# Editing a nanobody against a Clostridia DUF4258 protein

The starting design was a 119-residue nanobody that met its target, a DUF4258 domain-containing protein from Clostridia, with all three CDR loops. Every structure and binding effect described here was computed, with none measured in the lab.

Target: MNQHGEYISLKVRFTFHAKKQMIERGIPEELVREAITNPGQVISQKTDISIFQILYRKDEKDYLLCVVARLQGELWLILTVYKTSKIKKYWGDHF

Starting nanobody: QVQLVESGGGLVQAGGTLKLSCAASGSDAVIDVMAWYRQAPGKQRELVASILIIDDTDYADSVKGRFTISKDNAENTLYLRMNSLKPEDTAVYYCKAAVIEEYYGYPYWGQGTQVTVSS

Numbering runs sequentially along each chain, with no antibody scheme. In CDR1, the binder's Asp32 hydrogen-bonded to target His17, Thr80 and Tyr82. CDR2 lay against target Tyr82 and reached Lys86, Lys89 and Tyr90, while CDR3 covered the stretch from target Arg13 to His17. Each new design was compared with the parent, the best sequence up to that point.

## Asp28 to Glu, Asp32 to Gln, Tyr103 to Leu

Together, these edits were predicted to weaken binding, and no reliable pose emerged. Binder Asp28 had only grazed target Arg70, but Asp32 had made several hydrogen bonds, and Tyr103 had made one to target Arg13 that a leucine side chain cannot form. The blame could not be assigned to one edit.

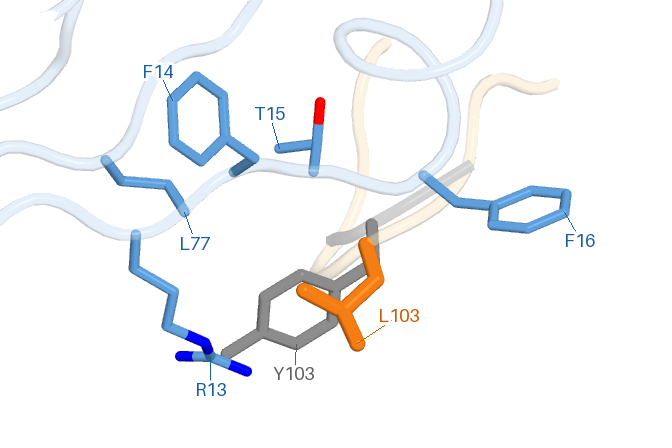
Tyr103 to Leu near target Arg13, Thr15 and Phe16, with the old side chain gray, the new one orange and the target blue. Here and below, any dashes link polar atoms that lie close in one sampled model; the discussion ignores those that don't recur across predictions.

## Asp32 to Trp, Ile54 to Arg, Gly105 to Tyr

This trio sharply lowered predicted affinity and left the placement uncertain. All three added bulk: at Asp32's polar site, at Ile54's largely hydrophobic seat, and where Gly105 skimmed target His17. Crowding was one plausible cause.

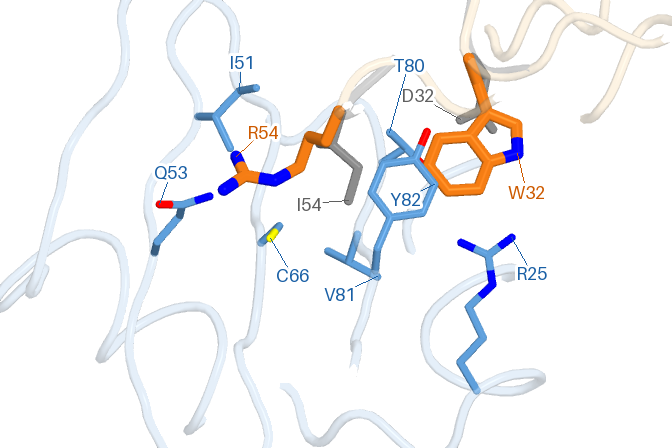
Asp32 to Trp and Ile54 to Arg, overlaid on the parent's pose near target Ile51, Cys66, Thr80 and Tyr82.

## Leu52 to Arg

In the computational screen, Leu52 to Arg left binding about the same. Arginine rested on target Tyr82 as leucine had. Elsewhere, binder Glu102 gained a salt bridge to target Arg13 and Asn73 a hydrogen bond to target Gln45, while Asp32 lost its hold on target Thr80. The changes may have offset each other, and Leu52 stayed.

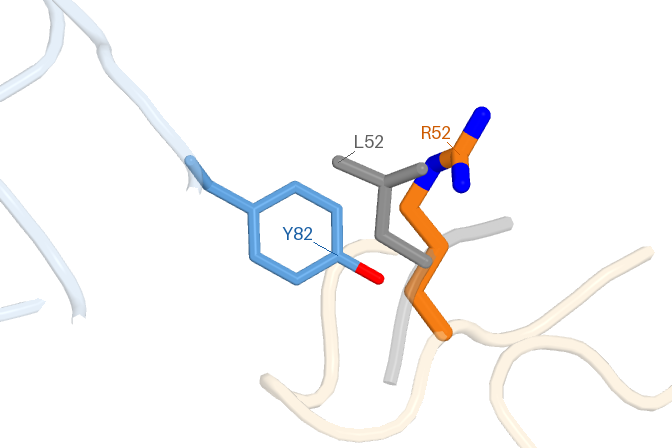
Leu52 to Arg beside target Tyr82.

## Asp32 to Thr

Modeling suggested that the binder retained its affinity with Asp32 to Thr. Threonine gave up the side-chain hydrogen bonds but kept the packing on target Thr80 and the backbone bond to Tyr82. A compact fit may have mattered more here than charge. The parent was unchanged.

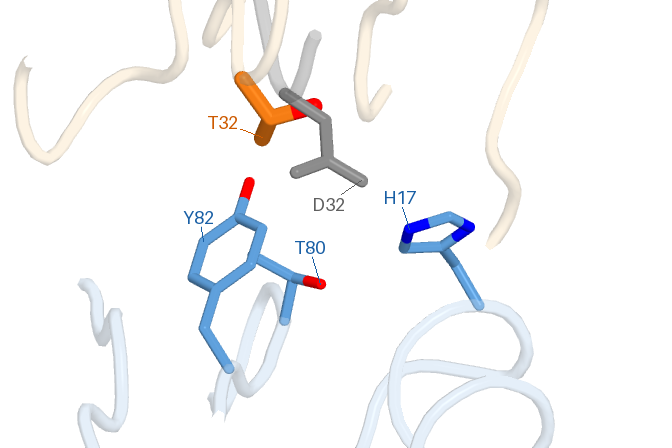
Asp32 to Thr among target His17, Thr80 and Tyr82.

## Asp55 to Gly

With Asp55 to Gly, predicted affinity went down and the complex could not be modeled confidently. Binder Asp55 had made a backbone hydrogen bond with target Lys89. Glycine may have loosened the loop or removed useful negative charge near that lysine.

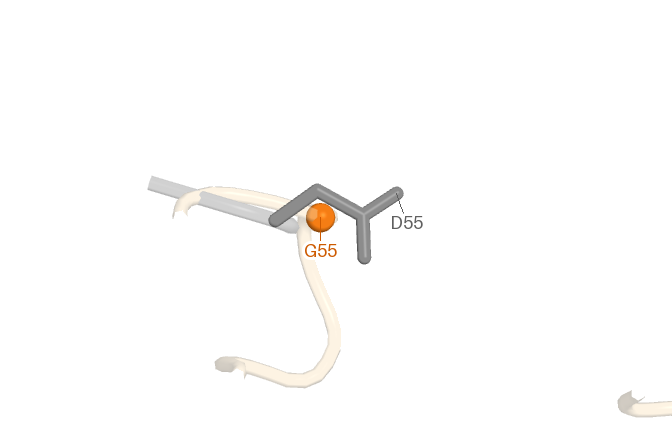
Asp55 to Gly, with no target residue close enough to draw.

## Tyr104 to Ile

Tyr104 to Ile was predicted to weaken binding. The tyrosine had leaned on target Phe16, and without a dependable pose there was no telling what isoleucine did in its place.

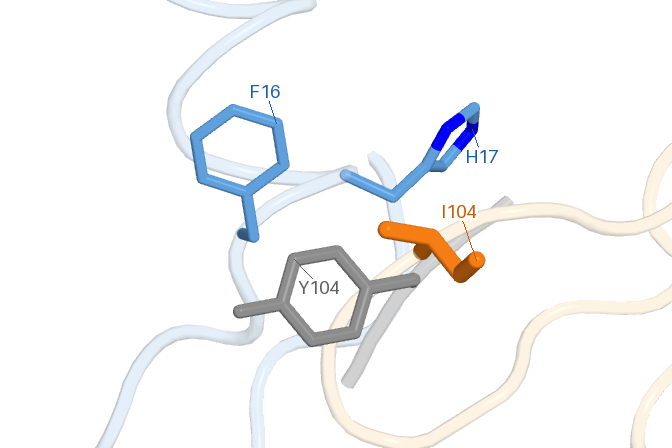
Tyr104 to Ile near target Phe16 and His17.

## Ile53 to Leu, Asp55 to Leu, Tyr103 to Thr

These three edits cut predicted affinity steeply, leaving no convincing pose. They reshaped the side chain lying on target Val68 and Tyr82, removed a charge near target Lys89 and took away the ring beside target Arg13. Their separate effects were unknown.

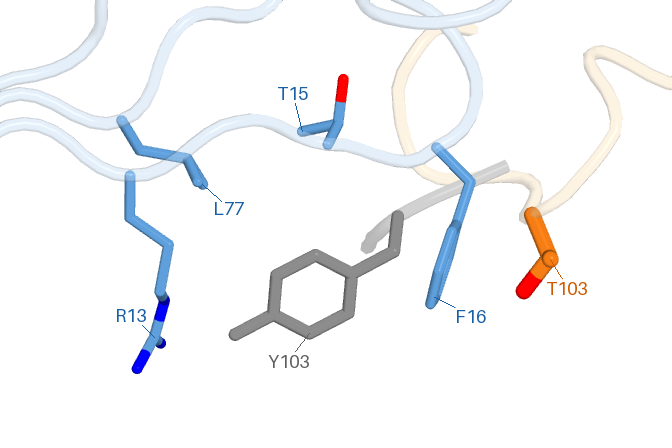
Tyr103 to Thr, overlaid on the parent's pose near target Arg13, Thr15, Phe16 and Leu77.

## Asp55 to Tyr, Thr57 to Glu, Tyr103 to Ser

This combination was also expected to bind more weakly, and its position on the target was unresolved. Binder Thr57 had only brushed target Lys86 and Lys89. A glutamate there could in principle attract them, but any benefit did not make up for the accompanying edits.

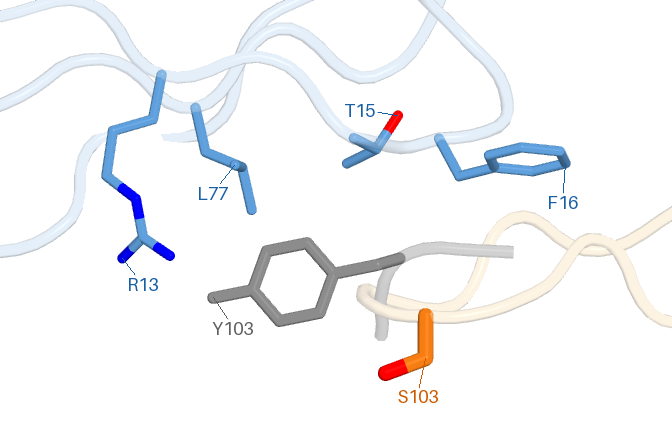
Tyr103 to Ser near target Arg13, Thr15, Phe16 and Leu77.

## Ile54 to Glu

Modeling suggested that the binder lost affinity with Ile54 to Glu, and it found no trustworthy pose. Isoleucine had nestled among target Ile51, Cys66, Tyr82 and Tyr90. Burying a carboxylate in such a greasy patch is costly, which probably explained the loss.

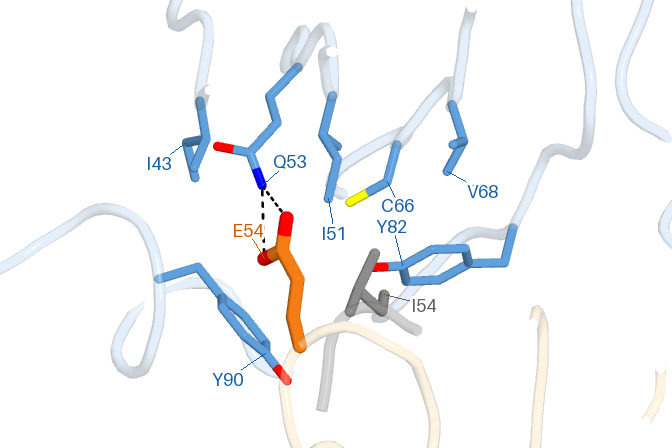
Ile54 to Glu among target Ile51, Cys66, Val68, Tyr82 and Tyr90.

## Ile53 to Thr, Tyr103 to Glu, Tyr104 to Arg

Predicted affinity stayed roughly level with this set. Binder Thr53 lost contact with target Val68 but hydrogen-bonded to Tyr82. Glu103 formed a salt bridge with target Arg13, and Arg104 still lay against target Phe16. Gains and losses may have balanced, and the parent stood.

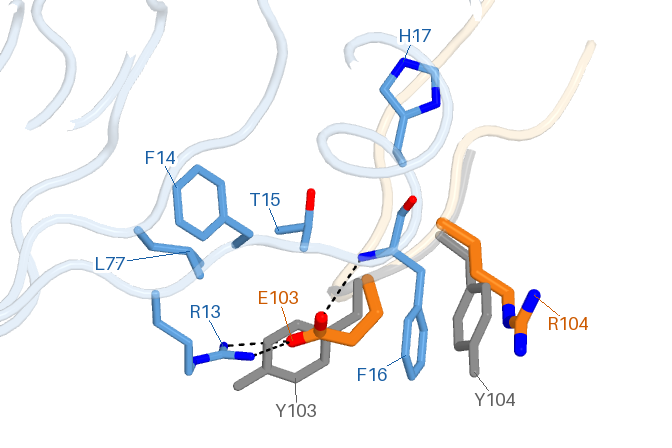
Tyr103 to Glu and Tyr104 to Arg near target Arg13, Thr15, Phe16 and His17.

## Tyr103 to Asp

Tyr103 to Asp was predicted to strengthen binding. Aspartate replaced the hydrogen bond to target Arg13 with a salt bridge and kept the backbone-to-backbone bonds with Phe16 and His17. Charge pairing apparently outweighed the packing lost with the ring, including that on target Leu77. This design became the parent.

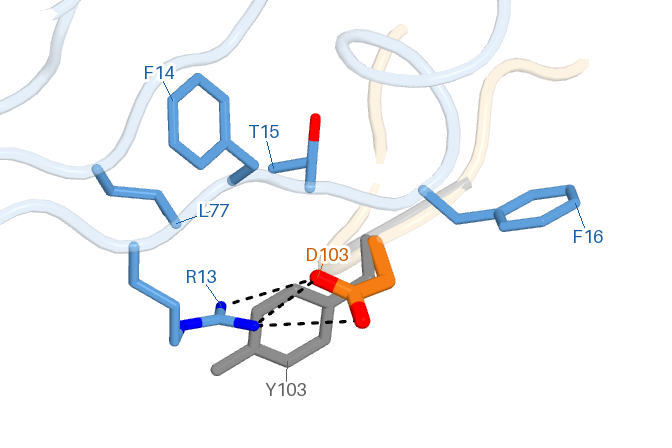
Tyr103 to Asp near target Arg13, Thr15, Phe16 and Leu77.

## Tyr104 to Ile, alongside Asp103

On the new parent, Tyr104 to Ile again lowered predicted affinity. This time a pose was available, with isoleucine still touching target Phe16. Its short, branched side chain may have covered that ring less well than tyrosine, which was kept.

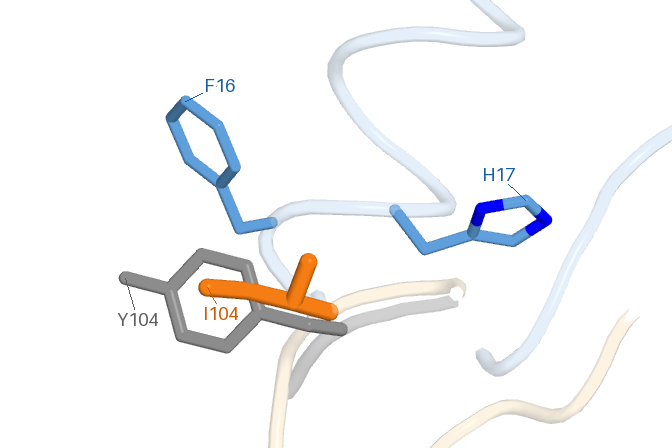
Tyr104 to Ile beside target Phe16 and His17.

## Leu52 to Asn

In the screen, Leu52 to Asn produced a large predicted gain and was carried forward. Asparagine sat on target Tyr82, just as leucine and arginine had. Binder Asp56 picked up a salt bridge to target Lys89, while a few contacts elsewhere lapsed, including Ile53's packing on Tyr82. The contacts did not explain so large an improvement.

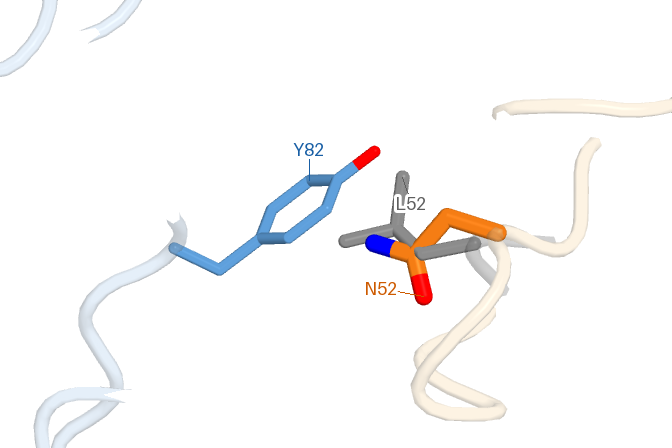
Leu52 to Asn beside target Tyr82.

## Glu101 to Ile

Modeling suggested that Glu101 to Ile made little difference to affinity. Neither side chain held a lasting contact with the target, which likely explained the tolerance. Glu101 remained.

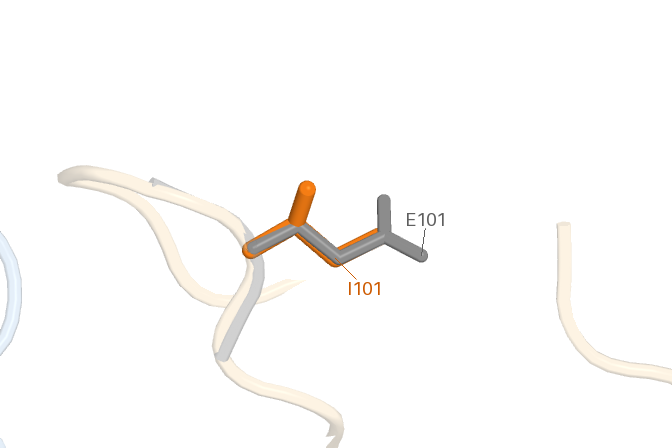
Glu101 to Ile, with no target residue within drawing range.

## Ile54 to Asn, Asp103 to Gln, Gly105 to Asp

Predicted affinity fell heavily with these edits, and no credible pose remained. The set made the hydrophobic residue at binder position 54 polar, removed the charge paired with target Arg13 and added a side chain next to target His17. Any of these could have contributed.

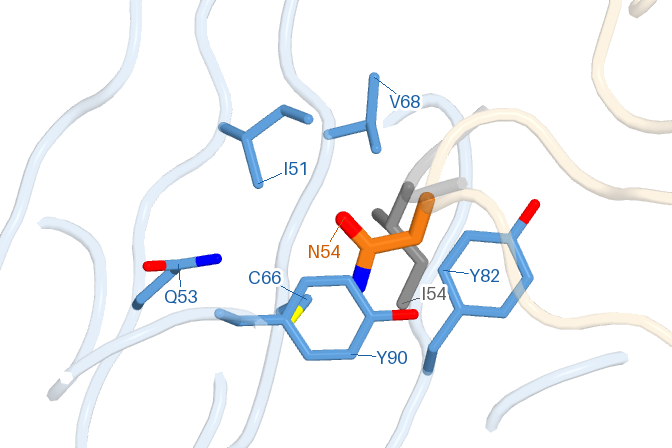
Ile54 to Asn among target Ile51, Cys66, Val68, Tyr82 and Tyr90.

## Ala29 to Leu, Thr57 to Ile, Glu102 to Gly

Together, these edits were predicted to strengthen binding, and all three were kept. Binder Leu29 made a backbone hydrogen bond to target Lys46, where alanine had no steady contact. Positions 57 and 102 stayed at the fringe of the interface. Binder Asp28 gained a salt bridge to target Arg70 and Asp32 hydrogen-bonded to target Thr80, while Val30 left target Leu79. CDR1 may have settled differently, but no single edit could be credited.

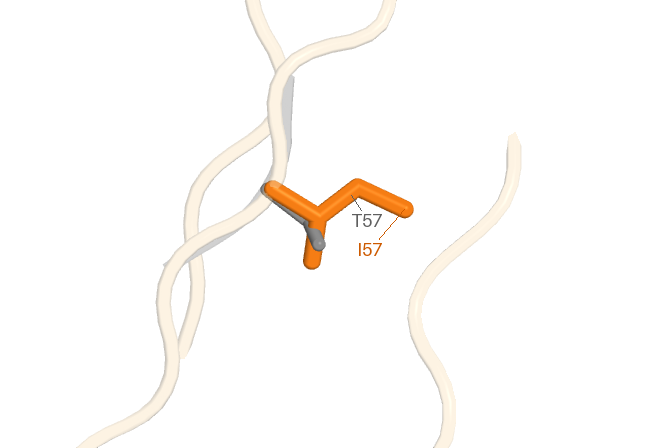
Thr57 to Ile, with no target residue near enough to show.

## The final design

The best design carried Ala29 to Leu, Leu52 to Asn, Thr57 to Ile, Glu102 to Gly and Tyr103 to Asp. It had a confidently modeled interface and was predicted to bind far better than the start.

Final nanobody: QVQLVESGGGLVQAGGTLKLSCAASGSDLVIDVMAWYRQAPGKQRELVASINIIDDIDYADSVKGRFTISKDNAENTLYLRMNSLKPEDTAVYYCKAAVIEGDYGYPYWGQGTQVTVSS

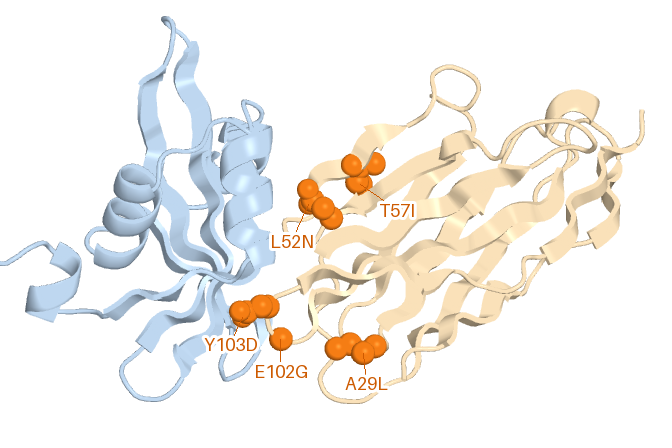
The final complex, with the target pale blue, the binder pale orange and the changed side chains as orange spheres.

## What this target wants

The predictions favored a hydrophobic core with acidic residues around it. Binder Ile54 filled the patch formed by target Ile51, Cys66, Tyr82 and Tyr90, with Ile53 beside it and Ile100 on target His17, Leu79 and Thr80. Around them, binder Asp103, Asp56 and Asp28 paired with target Arg13, Lys86 and Arg70, respectively.

The models preferred asparagine to leucine or arginine at binder position 52, and tyrosine to isoleucine at 104. Position 32 accepted a compact polar residue, either aspartate or threonine, and position 101 tolerated a switch from charged to hydrophobic.

The predictions argued against glutamate at 54 and glycine at 55. Polar replacements at 54, larger residues at 32, other changes at 55, neutral replacements at 103 and side chains at 105 also deserve caution, though they fared poorly only in combination with other edits.